A nanobody against a Flavobacteriaceae protein-tyrosine-phosphatase

The starting design was a nanobody of 115 residues that sat against a helix and the neighbouring loops of a protein-tyrosine-phosphatase from a Flavobacteriaceae bacterium, using all three CDRs and part of its framework. Every structure and every change in binding described here was computed, not measured.

Target sequence: MRNRILIVCLGNICRSPLAQGIFESYVTEKDILIDSAATSNYHQNASPDHRSIKVGLKHNIDITSQRSRQIKASDFYDFNEIYAVDQSVFETLLKLAPKKEFKHKVKMIDNRDVHDPYYGNEDDFEAVFQHLDSCIQKLIS

Starting nanobody: EVQLVESGGGLVQAGESLRLSCAASGSIGIIEVMGWYRQPPGKQREGVAAILENDDEAYAESVKGRFAISKANAKNTVYLQMNSLRPEDTAVYYCKVIEDAVEYWGQGTQVTVSS

Co-folded model of the target and the binder:
Amino acid sequence: MRNRILIVCLGNICRSPLAQGIFESYVTEKDILIDSAATSNYHQNASPDHRSIKVGLKHNIDITSQRSRQIKASDFYDFNEIYAVDQSVFETLLKLAPKKEFKHKVKMIDNRDVHDPYYGNEDDFEAVFQHLDSCIQKLIS
Amino acid sequence: EVQLVESGGGLVQAGESLRLSCAASGSIGIIEVMGWYRQPPGKQREGVAAILENDDEAYAESVKGRFAISKANAKNTVYLQMNSLRPEDTAVYYCKVIEDAVEYWGQGTQVTVSS
Repeated sequence: MRNRILIVCLGNICRSPLAQGIFESYVTEKDILIDSAATSNYHQNASPDHRSIKVGLKHNIDITSQRSRQIKASDFYDFNEIYAVDQSVFETLLKLAPKKEFKHKVKMIDNRDVHDPYYGNEDDFEAVFQHLDSCIQKLIS
Repeated sequence: EVQLVESGGGLVQAGESLRLSCAASGSIGIIEVMGWYRQPPGKQREGVAAILENDDEAYAESVKGRFAISKANAKNTVYLQMNSLRPEDTAVYYCKVIEDAVEYWGQGTQVTVSS
């Protein structure tokens, strides 16, 4: 049985697609399944934000084939660990958990929020990439 | 379904240039991404450059400033101009296209840079 990790942000177009790609780059030699999803329904079956694609490729992370989706109740059964990129997402996931016992699966990806770069510039996307890369390295070490 | 034909590879000396081309045929949908990937000897395939639907260009840090991606709008063709080539650029170069969330890959073209 693979370890199954879900990474969640608000829209699943900027932060969680990068986190998934970064995670996958570090665990290709492990039996681990990585996926990502959104708490909102703002983007359905959408490509990642082009700015996330751009910063990913800069760092040799290809997210171009990912498509956005909203988290569903079955995800709490199917995934062993569910990471929120910020406190707001974390609190939302706790409310969405179908059973009280699934709340232990919900964790913050880092002890501080990963900034939402949606209204930002290229520097914000680079900062998000660096933050995610740093905290993911700690998680897998 | 999309079919990709790469051309332009070869053997060159360090400091020289090459231009790769990749023609996509059979496209009936929206091409979202066109890009170039490479697999150096004994290493994993890595991204090189991509051109996005909004014509934004993305580059791996190792090639930024030396390589330039472009496309011919009417021909569904993507180009990679590779300047100031180095021995570490030696690899099989692959074209990739994403159309309607589906990945298509070319068969690859060898680029060898001797010192």

Residues are numbered sequentially along each chain, without an antibody scheme. In CDR2, L52, N54 and A58 covered the target's helical residues H50, I53, K54 and L57. In CDR3, K96, I98 and E103 met the target's loop at D62, T64 and S65, while E32 of CDR1 paired with target R67. The framework reached target K58, N60 and D62.

Once E53D was introduced into CDR2, the predicted interaction remained about the same. The glutamate had only grazed target H50, whereas the shorter aspartate hydrogen-bonded to it. Binder E61 lost its backbone bond with target K58 and binder I98 its packing against target T64, which may have offset the gain. The starting design remained the running best.

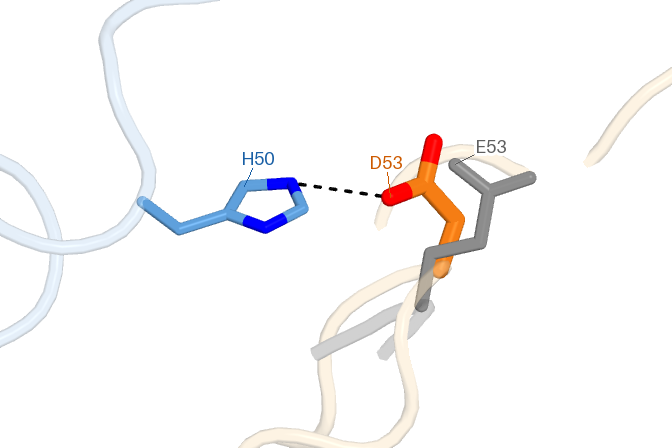
E53D beside target H50, with the old side chain in gray, the new one in orange and the target's residue in blue. These views use one predicted model apiece and draw its polar contacts as dashes; the discussion ignores those that don't recur across predictions.

The computed verdict on A101S, in CDR3, was beneficial. The alanine had rested against target R67, and serine formed a hydrogen bond with it, probably profiting from a hydroxyl that suits the arginine's donor groups. Framework E46 also came to lie against target N60. This design became the running best.

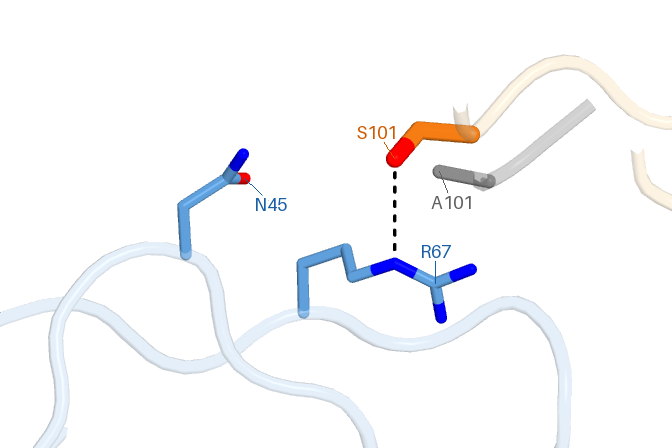
A101S with target N45 and R67.

When K96Q was made in CDR3, predicted binding went down sharply. The lysine had formed a salt bridge with target D62 and a hydrogen bond to target T64. With glutamine, the nanobody could not be placed reliably, perhaps because a neutral amide cannot replace the charge pairing. Lysine was kept.

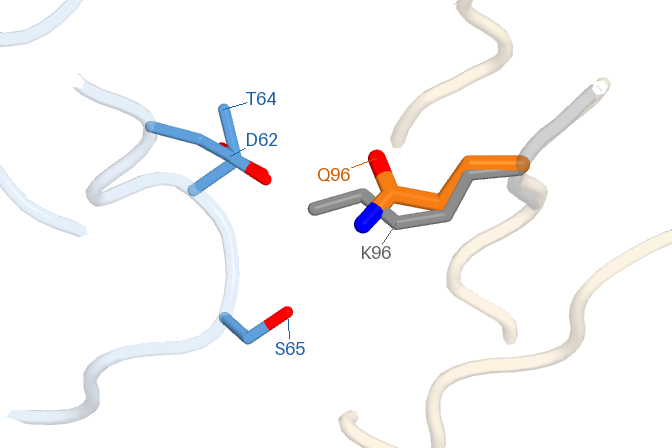
K96Q laid onto the earlier design's pose, with target D62, T64 and S65.

Upon Y59F, in CDR2, the complex was predicted to form about as readily. Both rings only brushed target L57 and K58, so the tyrosine hydroxyl seemed to contribute little. The running best was unchanged.

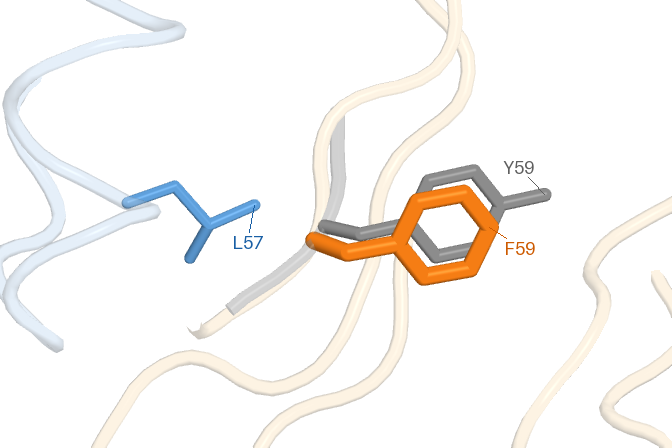
Y59F near target L57.

With E32R introduced into CDR1, the modelled interaction weakened. A salt bridge with target R67 gave way to two positive charges close together, a likely source of repulsion. The backbone of binder D100 gained a hydrogen bond to R67, but binder S101 lost its own, and binder E46 parted from target N60. The substitution was dropped.

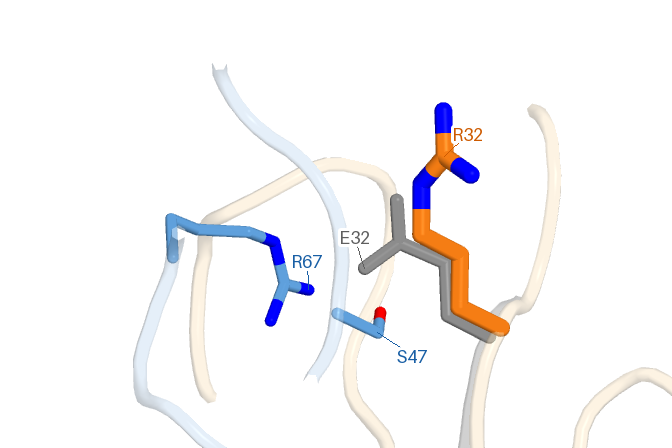
E32R with target S47 and R67.

The K96D design was predicted to be strongly detrimental and was set aside. An acid took the place of the lysine that had paired with target D62 and bonded to target T64, and no dependable binding arrangement emerged. As with glutamine, the missing positive charge was a plausible cause, here possibly compounded by repulsion from D62.

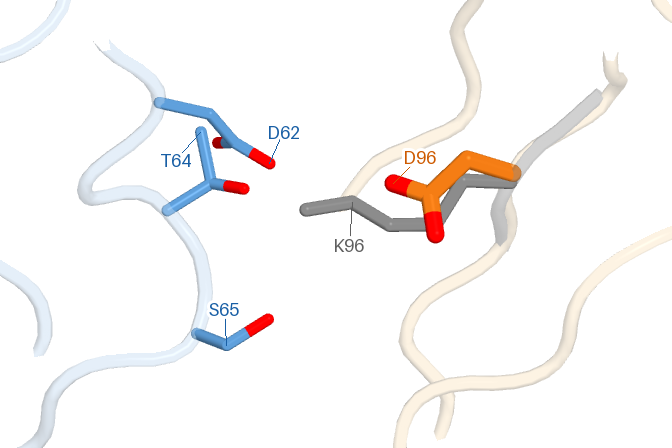
K96D superimposed on the earlier design's pose, with target D62, T64 and S65.

When D55G was made in CDR2, computed binding went down. Neither residue held a steady contact with the target, yet framework E46 and G47 both lost their contacts with target N60. Glycine may have loosened the loop and shifted how the nanobody sat, though the local contacts do not explain the result. Aspartate stayed.

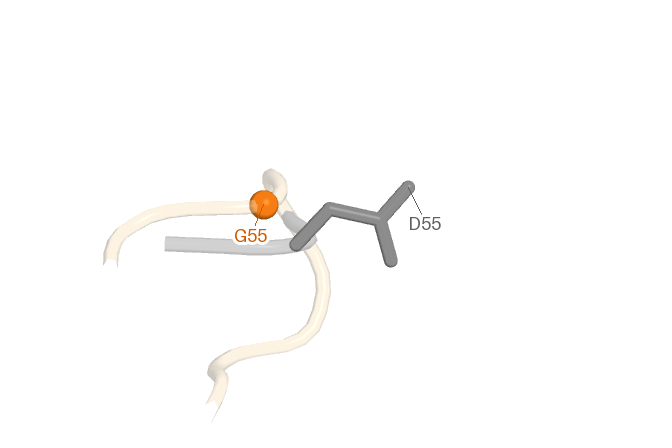
D55G, with no target residue close enough to be drawn.

Upon L52N, also in CDR2, the complex was expected to form far less readily. Leucine had lain against H50 and I53 on the target's helix, and with asparagine the nanobody's position became uncertain. A polar amide is probably a poor substitute for a hydrocarbon side chain on this patch. Leucine was retained.

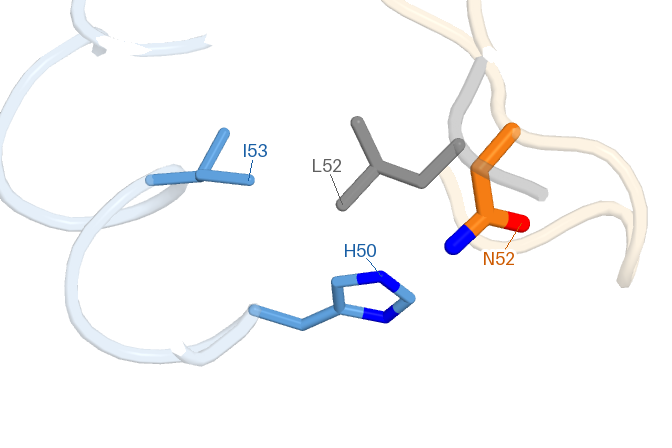
L52N laid onto the earlier design's pose, with target H50 and I53.

Once V33T was introduced into CDR1, the predicted interaction strengthened. Valine and threonine have nearly the same shape, and both rested against target T64. A hydroxyl may be more comfortable beside this polar loop, but no new hydrogen bond accounted for the gain. The running best now carried A101S+V33T.

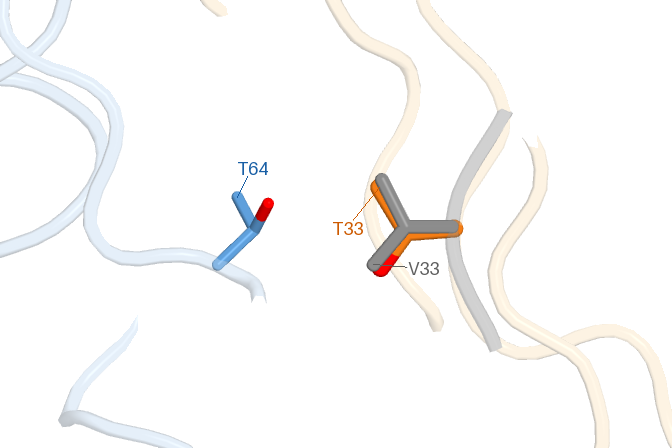
V33T beside target T64.

The computed verdict on A50G, in CDR2, was detrimental. Alanine and glycine alike made only glancing contact with target L57, but binder T33 came away from target T64, and binder D56 lost the packing and salt bridge it had with target K54 in the running best. The methyl group may have steadied the binding surface from beneath, and alanine was kept.

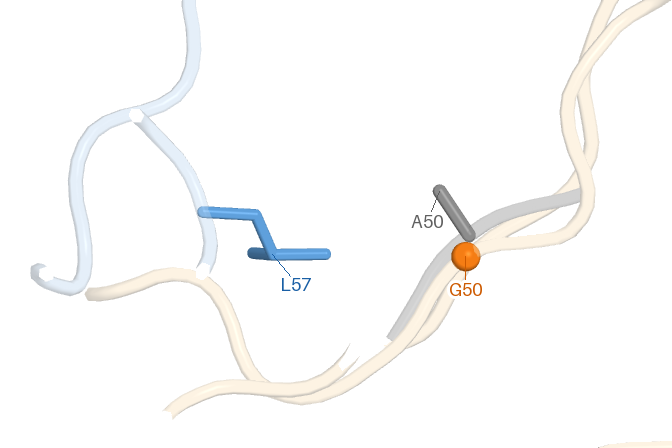
A50G near target L57.

When Y59F was made again, now on the A101S+V33T design, predicted binding stayed about level. Either ring still just skimmed target L57 and K58. Binder D56 again lost its contacts with target K54, which suggests that this pairing was worth little by itself. The substitution was not carried forward.

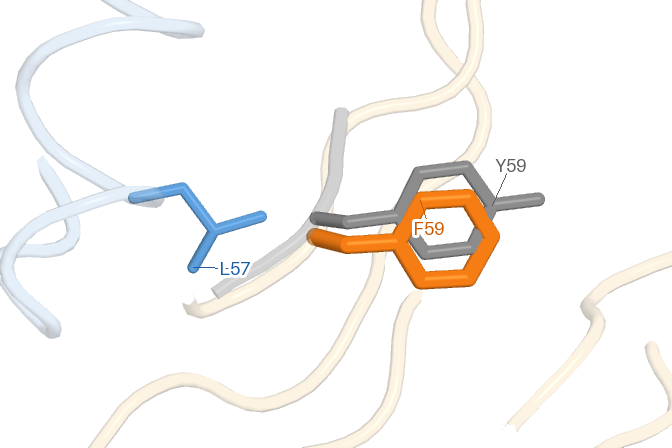
Y59F with target L57.

Upon E103I, in CDR3, the complex was predicted to form less readily. The glutamate had sat near the like charge of target D62, but it had also hydrogen-bonded to target S65. Isoleucine could only lean on S65, and the backbone of binder G47 lost its bond to target N60. The hydrogen bonds apparently outweighed any relief from repulsion, and glutamate remained.

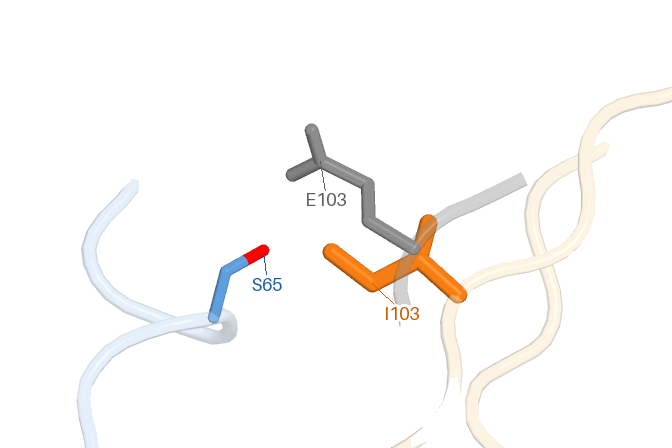
E103I beside target S65.

With I98D introduced into CDR3, the modelled interaction weakened greatly. Isoleucine had fitted against target T64 and S65, whereas the aspartate design had no trustworthy placement. Lost nonpolar surface and the cost of burying a charge could both have contributed. The running best stood.

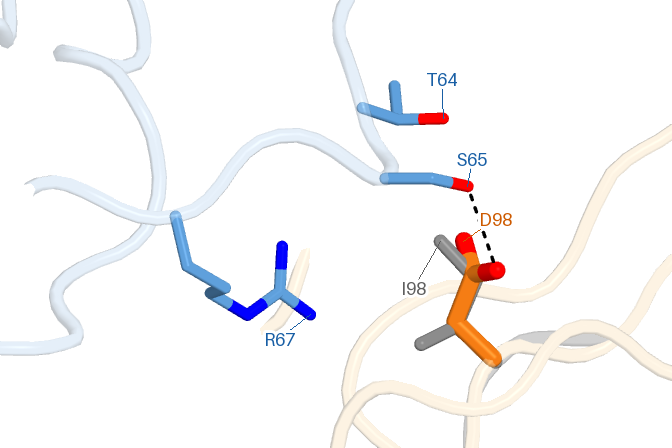
I98D overlaid on the earlier design's pose, with target T64, S65 and R67.

The S101G design was predicted to be detrimental. Glycine scarcely reached target R67, to which serine had hydrogen-bonded. The contacts of binder E46 and G47 with target N60 also disappeared, as did the salt bridge from binder D56 to target K54. Serine was kept, and its advantage over both alanine and glycine pointed to the hydroxyl.

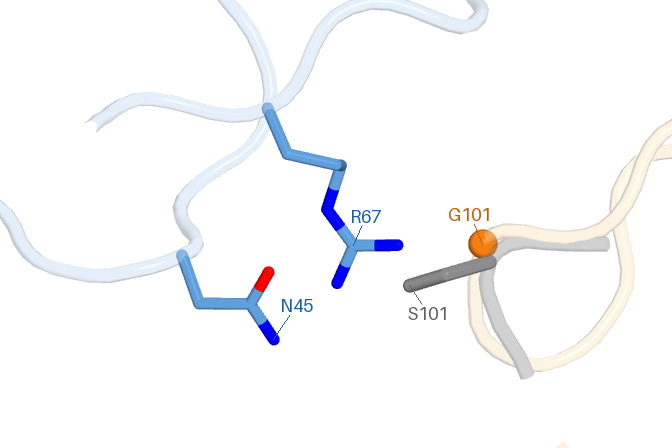
S101G with target N45 and R67.

When Y59I was made in CDR2, predicted binding went up. Isoleucine touched target L57 and K58 as lightly as tyrosine had, but framework S62 gained a hydrogen bond to target N60. Since phenylalanine had made little difference, exchanging the ring for a smaller, branched side chain may have let the nearby framework settle against the target. The substitution joined the running best.

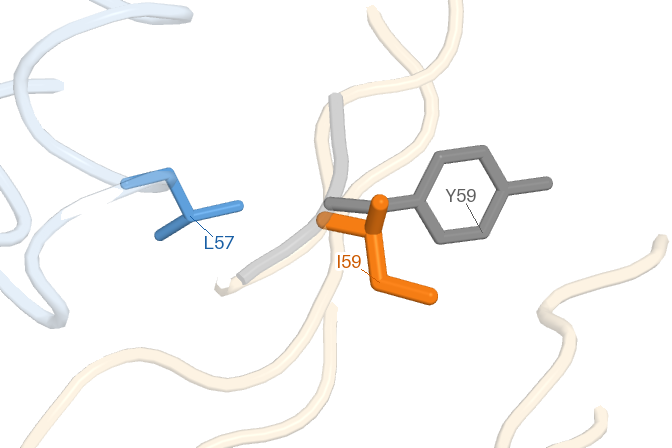
Y59I near target L57.

Upon K96A, the complex was expected to form far less readily. The lysine had bridged to target D62 and hydrogen-bonded to target T64 and S65. A methyl group can do neither, and this design could not be positioned with confidence, which again implicated the long, positively charged side chain. The substitution was discarded.

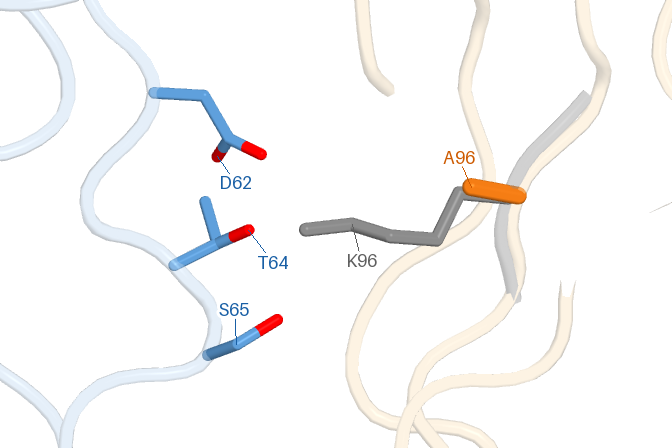
K96A laid onto the earlier design's pose, with target D62, T64 and S65.

The best design overall was V33T+Y59I+A101S. It was predicted to bind far better than the starting nanobody, with a confidently modelled interface.

Final nanobody: EVQLVESGGGLVQAGESLRLSCAASGSIGIIETMGWYRQPPGKQREGVAAILENDDEAIAESVKGRFAISKANAKNTVYLQMNSLRPEDTAVYYCKVIEDSVEYWGQGTQVTVSS

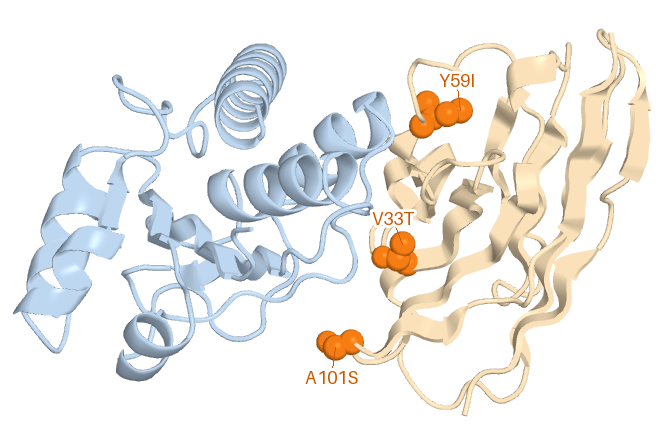
The whole final complex, with the target in pale blue, the binder in pale orange and the side chains changed by V33T+Y59I+A101S as orange spheres.

Against this target, the predictions favored above all a lysine at binder position 96, facing target D62, T64 and S65, and nonpolar side chains at two other binder positions: L52 against target H50 and I53, and I98 against target T64 and S65. Around these, they favored an acid at binder position 32 and a small hydroxyl side chain at 101 to meet target R67, and a hydrogen-bonding glutamate at 103 for target S65. Threonine was preferred to valine at binder position 33, and isoleucine to an aromatic ring at 59, for less certain reasons. Framework contacts with target N60 tended to be gained in better designs and lost in worse ones.

The predictions argued against replacing the lysine, putting a polar or charged residue at binder position 52 or 98, setting a positive charge beside target R67, and introducing glycine at binder position 50, 55 or 101, even where the existing side chain made little contact with the target.